# Nanobody substitutions against a YtkA-like domain-containing protein

The target is a YtkA-like domain-containing protein from Bacillales.

Target sequence: MKKMWLAVATTAVLVAGCSSNSAEPEVPEIVEVEIQTPTEVPLAPLTLEARVTQAGKELEDAHVQFEFWQSGLRDEGYMLDGEYQGDGIYQVKVEPEQDGIYYMFAHTTASGMHVMPKQEIKIGEPTMDEVIPEGPNDNNDMR

Starting nanobody, numbered sequentially along the chain: EVQLVESGGGVVQPGGSLRLSCVASRITVSTHVMAWYRQTPGNQRDWLATIVRSGSTRYADSVKGRFTVSRDNAKNTVYLQMNSLRPEDTALYYCRDQKTGYWGQGTLVTVSS

Co-folded model of the target and the binder:
Amino acid sequence: MKKMWLAVATTAVLVAGCSSNSAEPEVPEIVEVEIQTPTEVPLAPLTLEARVTQAGKELEDAHVQFEFWQSGLRDEGYMLDGEYQGDGIYQVKVEPEQDGIYYMFAHTTASGMHVMPKQEIKIGEPTMDEVIPEGPNDNNDMR
Amino acid sequence: EVQLVESGGGVVQPGGSLRLSCVASRITVSTHVMAWYRQTPGNQRDWLATIVRSGSTRYADSVKGRFTVSRDNAKNTVYLQMNSLRPEDTALYYCRDQKTGYWGQGTLVTVSS
Repeated sequence: MKKMWLAVATTAVLVAGCSSNSAEPEVPEIVEVEIQTPTEVPLAPLTLEARVTQAGKELEDAHVQFEFWQSGLRDEGYMLDGEYQGDGIYQVKVEPEQDGIYYMFAHTTASGMHVMPKQEIKIGEPTMDEVIPEGPNDNNDMR
Repeated sequence: EVQLVESGGGVVQPGGSLRLSCVASRITVSTHVMAWYRQTPGNQRDWLATIVRSGSTRYADSVKGRFTVSRDNAKNTVYLQMNSLRPEDTALYYCRDQKTGYWGQGTLVTVSS
């Protein structure tokens, strides 16, 4: 039930201009990507999830690739295409095999923009002395 | 059931070198990410070096340029070559299989003048 985009500020905006409506063609709205994956989970199959919107409207034509890796081991990580689920939501499943600190990106391309939020995920009950520190490239698009 | 057996520790003077070995059984080192750690009494283990499945390596800043991790797949063995050793490198050194989480028993390195 997606009441918000429907109530739609759009209407309420009375977009003073209407379509006229052609009134503001020069400034593209930003694409927003919100990771909705939990930040702490037990060791079990995990659904990575992100919601993609633009101007409050859910986007169904984004390209989302999820990257998922254990701390310090990005070269061993996964890069998987997200599947659209409706309501702006994209998902993919991963199967971590051990307790640890993990990271994800939601690499999103939509409307000519690239947005890649990052999130730390604690899986299981890792001990900190086993955690490998992140590498210098672990915040970059390139691995 | 996985076994990792470290060896090659000993006493060495500052500036000296040692090569540690980690012989694995019940896993194949070339298909697992393998790492070296060390631990001093009363402290948590510190990560030192990693060798991933492709053979790429990464090092902690404290040992970069002095230590080199490598492996010999035919002997199912991971090595840590330690050069330019310092007294602060004195520790118990562990090999770890990152896929299974198993640790070796450790091998002691003492660097003393």

All structures here, and every gain, loss or lack of change, are computed rather than measured.

## Arg58 to Tyr

Replacing Arg58 with Tyr in CDR2 is predicted to be severely damaging. The arginine hydrogen-bonds to the backbone of target Gly72, Pro133 and Glu134, bridging two loops. Tyrosine has only one donor group to offer, and the variant cannot be placed reliably on the target.

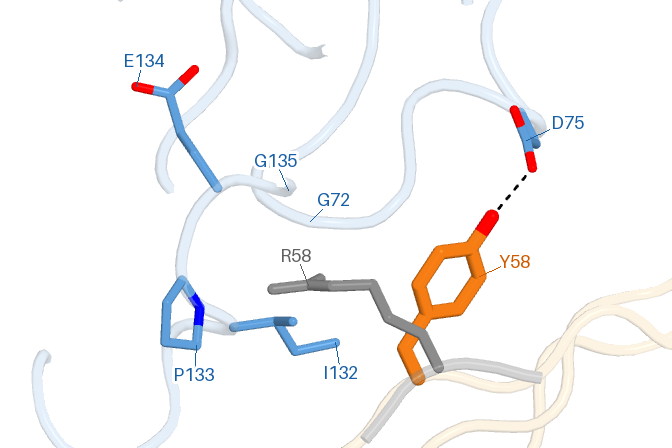
Arg58 to Tyr near target Gly72, Pro133 and Glu134, with the old side chain gray, the new one orange and target residues blue. In every panel, a dashed line is a polar contact in that particular model; the description keeps to bonds found in a majority of the models.

## Arg58 to Leu

Leu at the same position gives a much poorer predicted binder, again without a trustworthy binding geometry. Its side chain cannot form any of arginine's hydrogen bonds, which probably explains the loss.

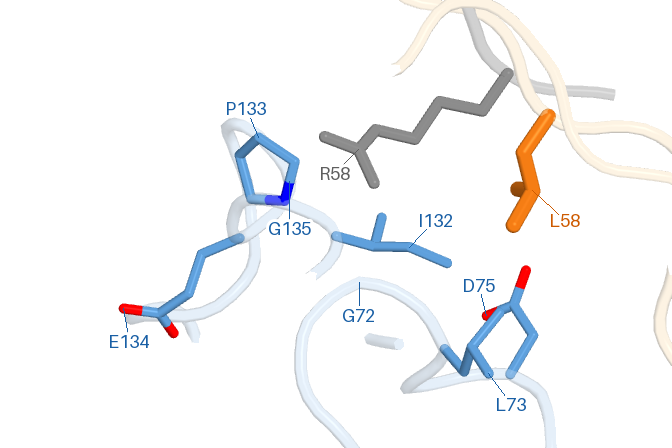
Arg58 to Leu near target Gly72, Pro133 and Glu134.

## Gln98 to Arg

The calculation strongly disfavors Gln98 to Arg in CDR3. The binder's glutamine rests against target Ile132 and makes a backbone hydrogen bond to the target's own Gln98. A longer, charged side chain may fit badly here, but the modelled complex is too uncertain to show why.

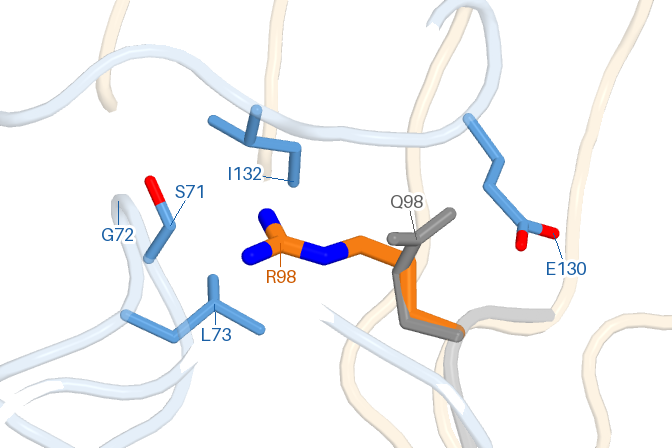
Gln98 to Arg, laid onto the parent's pose near target Leu73, Glu130 and Ile132.

## Thr50 to Val

Thr50 to Val in CDR2 is predicted to be highly advantageous. Threonine only grazes target Leu73 and Ile132, whereas valine sits firmly against Ile132. The two side chains are similar in shape, so the gain likely comes from exchanging a hydroxyl for a methyl beside hydrophobic residues. This variant becomes the parent sequence.

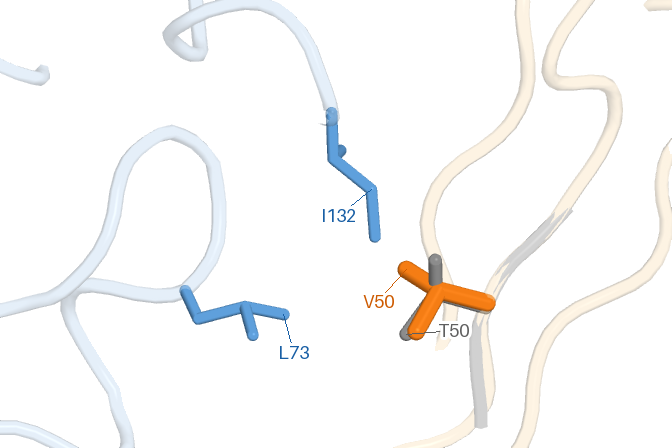
Thr50 to Val beside target Leu73 and Ile132.

## Gln98 to Phe

Phe in place of the binder's Gln98 is predicted to be tolerated, with little net change. The ring lies against target Leu73 and Ile132, but the backbone hydrogen bond to target Gln98 goes, as does the packing of framework Arg45 against target Asp129. These effects may cancel, and the parent sequence keeps glutamine.

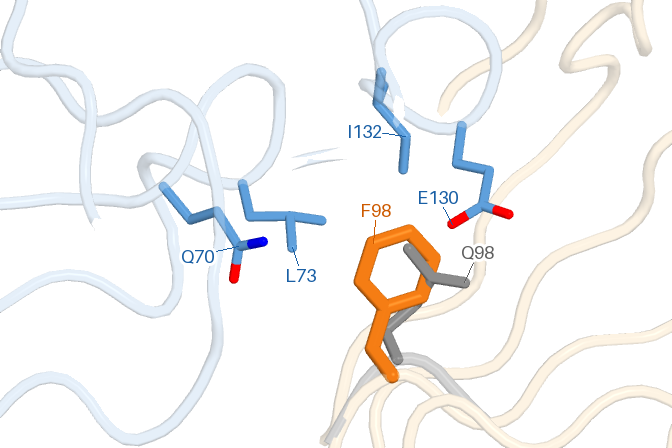
Gln98 to Phe beside target Leu73 and Ile132.

## Val52 to Met and Arg96 to Thr

Combining Val52 to Met in CDR2 with Arg96 to Thr in CDR3 is strongly disfavored by the calculation. The nanobody adopts a different pose, in which residue 52 leaves target Glu76 for Glu130 and Ile132. Arg96 packs and forms a salt bridge with Glu130, while Thr96 has no lasting contact. Losing that charge pair could release the original pose, although neither substitution is tested alone.

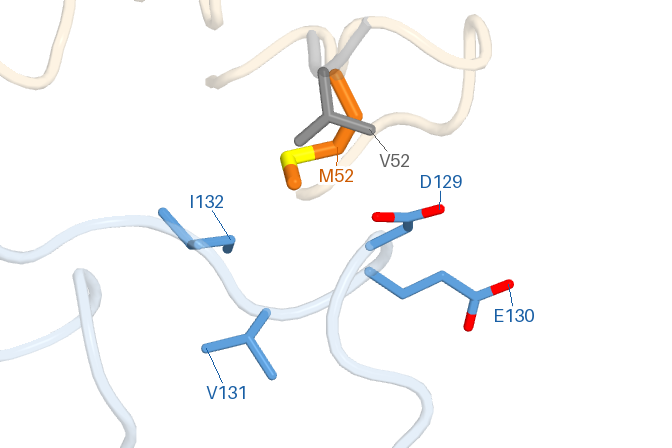
Val52 to Met near target Glu130 and Ile132, with the old binder laid onto the new pose.

## Arg53 to Tyr

Arg53 to Tyr in CDR2 yields a poorer predicted binder. Arginine holds target Glu76, a helical residue, through a salt bridge, a backbone hydrogen bond and close packing. The neutral tyrosine hardly reaches it, suggesting that a flexible, positive side chain suits this acidic spot.

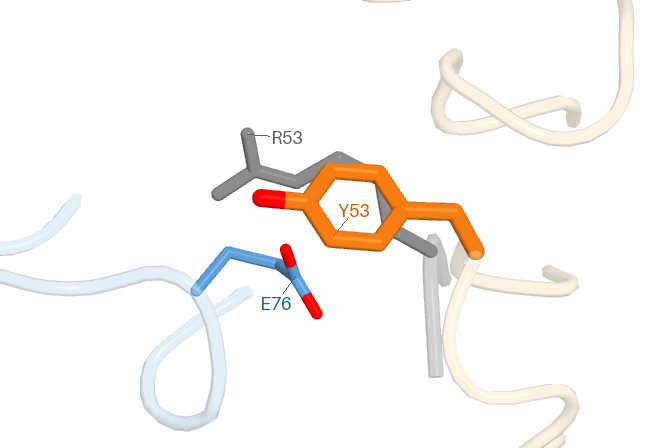
Arg53 to Tyr beside target Glu76.

## Val50 to Asp and Arg58 to Tyr

Together, Val50 to Asp and Arg58 to Tyr are predicted to be very damaging, and no dependable complex emerges. Aspartate puts a charge where valine meets target Ile132, while tyrosine replaces the arginine that bonds to the backbone of target Gly72 and Pro133. Tyr58 alone is already costly in the starting design, so the contribution of Asp50 is unknown.

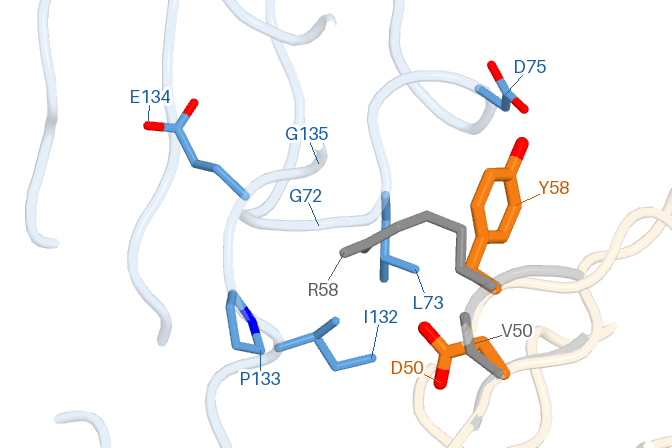
Val50 to Asp and Arg58 to Tyr, laid onto the parent's pose near target Gly72, Ile132 and Pro133.

## Ser54 to Phe and Arg58 to Lys

The calculation disfavors the CDR2 pair Ser54 to Phe and Arg58 to Lys. Residue 54 only brushes target Glu76 in either form. Lysine keeps the hydrogen bond to the backbone of target Gly72 and gains a salt bridge with Asp138, but loses Pro133. Its single amino group may span the two loops less well than arginine's broad guanidinium, though Phe54 could share the blame.

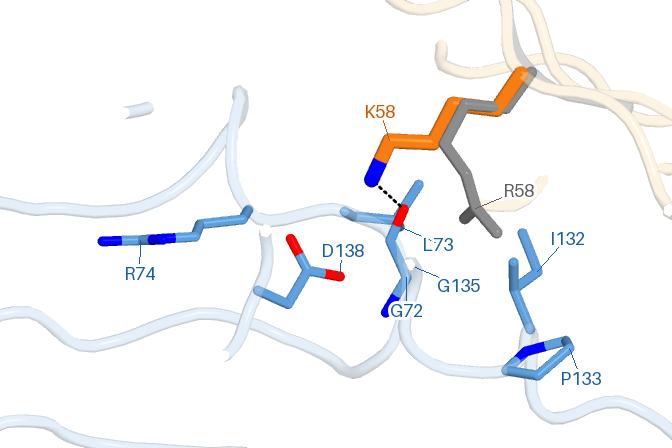
Arg58 to Lys near target Gly72, Pro133 and Asp138.

## Val52 to Ile and Lys99 to Phe

The variant carrying Val52 to Ile and, in CDR3, Lys99 to Phe is a better predicted binder. Isoleucine extends valine's contact with target Glu76 to Asp75. Lys99 contributes only a backbone hydrogen bond to target Gln98, whereas the phenyl ring lies against Gln70, Leu73 and Glu76.

The binder's Val50 also reaches target Leu73, while Arg45 loses its packing and backbone hydrogen bond with target Asp129. Fuller packing around Leu73 and the helix plausibly outweighs that loss, but this comparison cannot divide the credit. Both substitutions enter the parent sequence.

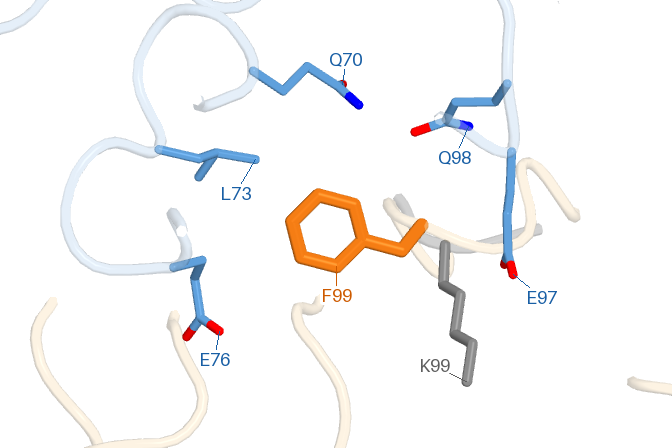
Lys99 to Phe beside target Gln70, Leu73 and Glu76.

## Thr100 to Gly

Thr100 to Gly in CDR3 is predicted to be advantageous. Direct contacts do not explain it, since threonine only skims target Gln98 and glycine makes no steady contact. Elsewhere, Arg45 regains its packing and backbone hydrogen bond with target Asp129, so a more flexible CDR3 may let the nanobody settle better. Gly100 is carried forward.

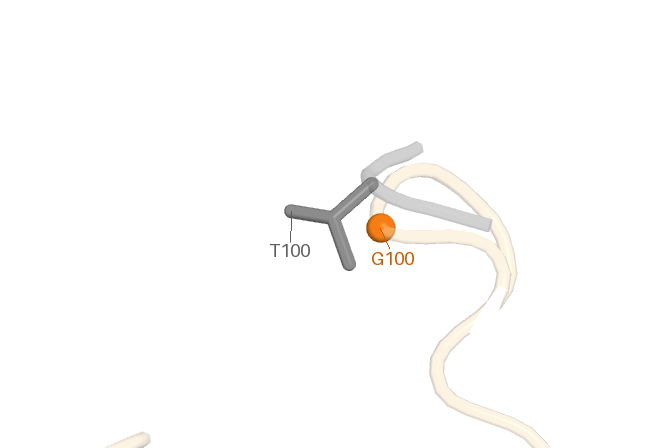
Thr100 to Gly, with no target residue close enough to be drawn.

## Val33 to Ile and Arg53 to Thr

Pairing Val33 to Ile in CDR1 with Arg53 to Thr makes a far poorer predicted binder. Ile33 touches target Leu73 and Glu76 just as valine does. Thr53 keeps the backbone hydrogen bond to Glu76 and adds another hydrogen bond, but gives up the salt bridge and packing. The missing charge is a likely cause, as with Tyr53, although crowding by Ile33 is not excluded.

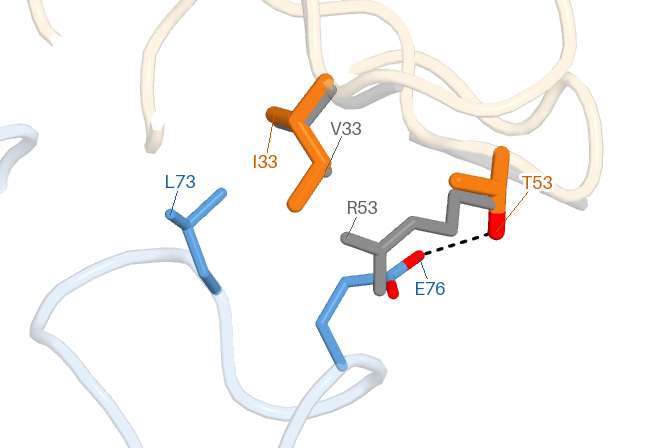
Val33 to Ile and Arg53 to Thr beside target Leu73 and Glu76.

## Arg58 to Tyr with Val50, Ile52, Phe99 and Gly100

In the current parent sequence, Arg58 to Tyr is disfavored by the calculation. Tyrosine hydrogen-bonds to target Asp75 instead of the backbone of Gly72 and Pro133. Arg45 loses its hold on target Asp129, salt bridge included, and the binder's Asp46 comes close to that like charge. Arg58 thus appears to help position distant parts of the interface.

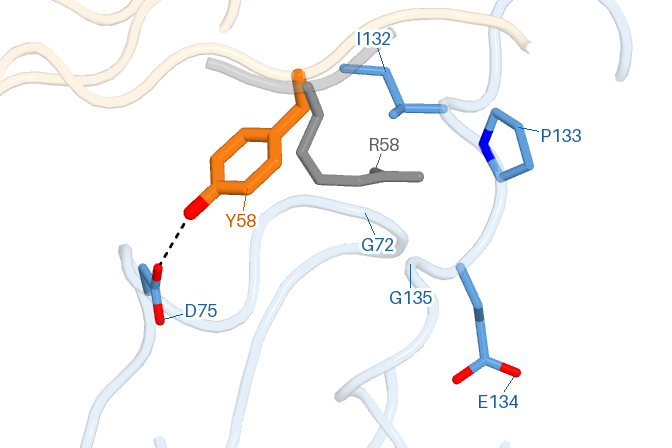
Arg58 to Tyr near target Gly72, Asp75 and Pro133.

## Phe99 to Lys

Returning Phe99 to Lys is predicted to be tolerated, leaving the design about level. A salt bridge with target Glu76 replaces the ring's contacts with Gln70, Leu73 and Glu76, and the backbone hydrogen bond to target Gln98 persists. Either chemistry seems to serve, which hints that Ile52 supplies much of the earlier paired gain, though Gly100 is now also present. Phe99 stays.

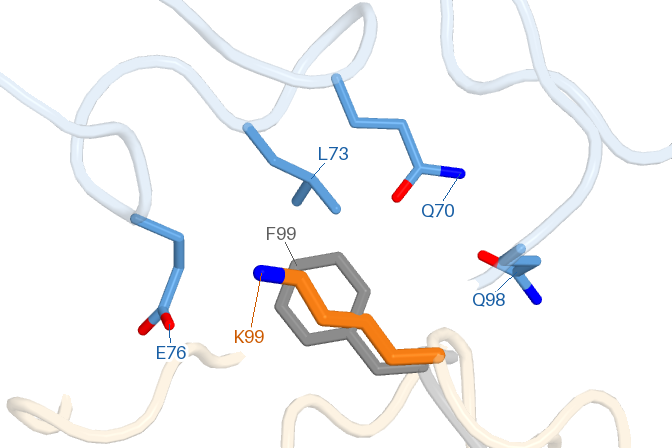
Phe99 to Lys beside target Gln70, Leu73 and Glu76.

## Arg58 to Leu with Val50, Ile52, Phe99 and Gly100

On this background, Arg58 to Leu is predicted to be highly damaging. Leucine makes only glancing contact with target Gly72 and neither of arginine's backbone bonds. Arg45 also loses its salt bridge and packing with target Asp129, and the binder's Gln98 loses a hydrogen bond to the backbone of target Glu130. The substitutions gained so far apparently cannot make up for an absent donor at position 58.

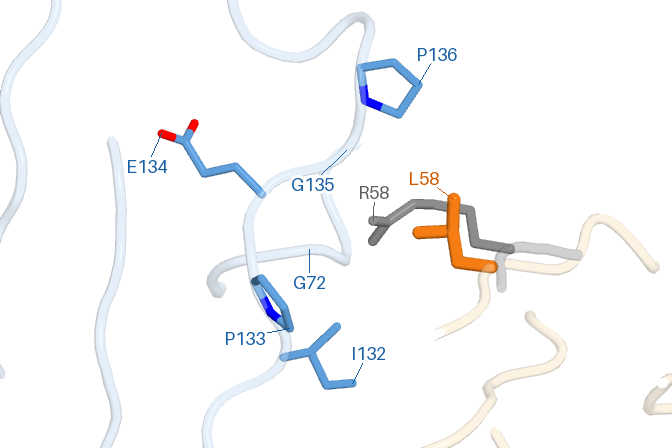
Arg58 to Leu near target Gly72 and Pro133.

## Gln98 to Arg with Val50, Ile52, Phe99 and Gly100

Gln98 to Arg here produces a much poorer predicted binder. Arginine keeps the backbone bond to target Gln98 and adds hydrogen bonds to that residue and Gln70, but abandons the Glu130 backbone and Ile132. Binder Val33 parts from target Leu73, Arg45 loosens on target Asp129, and binder Asp46 approaches that same acid. Since bulky Phe is tolerated here in an earlier parent, charge or reach seems a likelier problem than size alone.

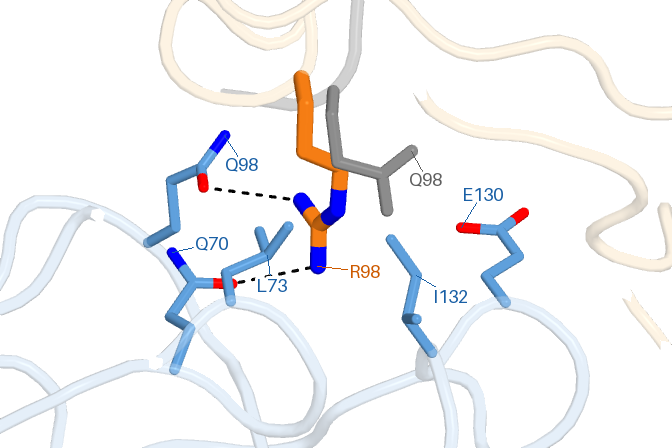
Gln98 to Arg near target Gln70, Gln98, Glu130 and Ile132.

## Ile52 to Asn

The calculation disfavors Ile52 to Asn. Both residues lie against target Glu76, but with asparagine, Val33 loses target Leu73 and the binder's Gln98 loses its bond to the backbone of target Glu130. A branched hydrophobic side chain may support the neighboring contacts better than an amide, and Ile52 is retained.

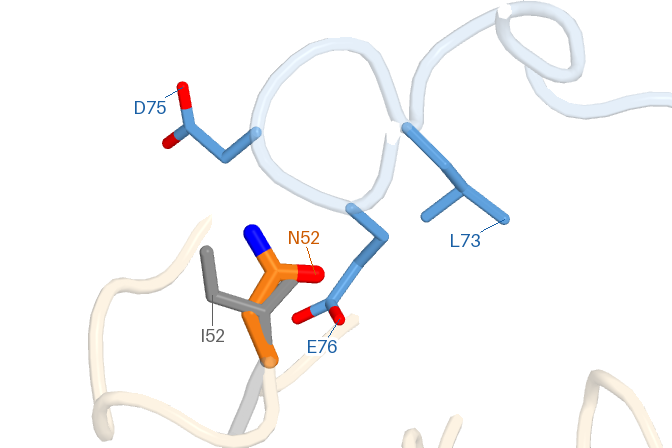
Ile52 to Asn near target Leu73, Asp75 and Glu76.

## The final design and what the target favors

The best design carries Thr50 to Val, Val52 to Ile, Lys99 to Phe and Thr100 to Gly. It is a far better predicted binder than the starting nanobody, and its interface is modelled with confidence.

Final sequence: EVQLVESGGGVVQPGGSLRLSCVASRITVSTHVMAWYRQTPGNQRDWLAVIIRSGSTRYADSVKGRFTVSRDNAKNTVYLQMNSLRPEDTALYYCRDQFGGYWGQGTLVTVSS

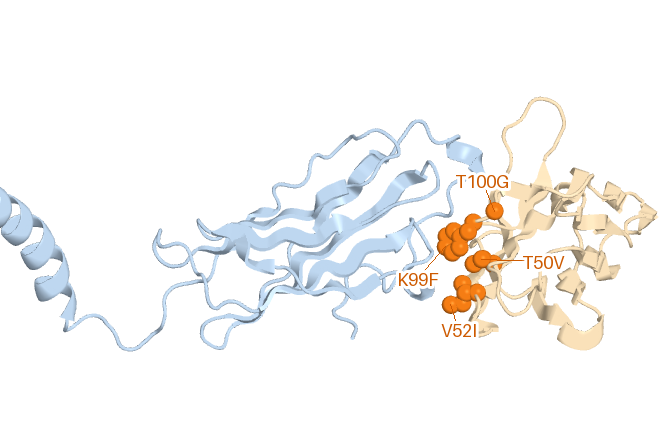
The final complex, with the target pale blue, the binder pale orange and side chains that differ from the start as orange spheres.

The predictions favor a hydrophobic center over target Leu73 and Ile132, supplied by the binder's Val33, Trp47 and Val50, with Ile52 alongside against target Glu76. Valine at 50 gives the clearest gain from one substitution. Position 98 accepts Gln or Phe, position 99 accepts Phe or Lys, and Gly is preferred to Thr at 100.

Around this center, the predictions favor arginines: Arg58 for the backbone of target Gly72 and Pro133, Arg53 for Glu76, and Arg96 and Arg45 for Glu130 and Asp129. The case for Arg96 rests on a paired substitution. Arg45 is never varied, nor are Trp47 and the framework residues Tyr37, Gln44 and Trp103, which line target Asp129 and Glu130.

The modelled results argue against replacing Arg58 or Arg53, putting Asn at 52, or placing Arg at 98. Although the site is acidic, positive charge appears useful only where it meets a suitable partner without disturbing the packing around target Leu73 and Ile132.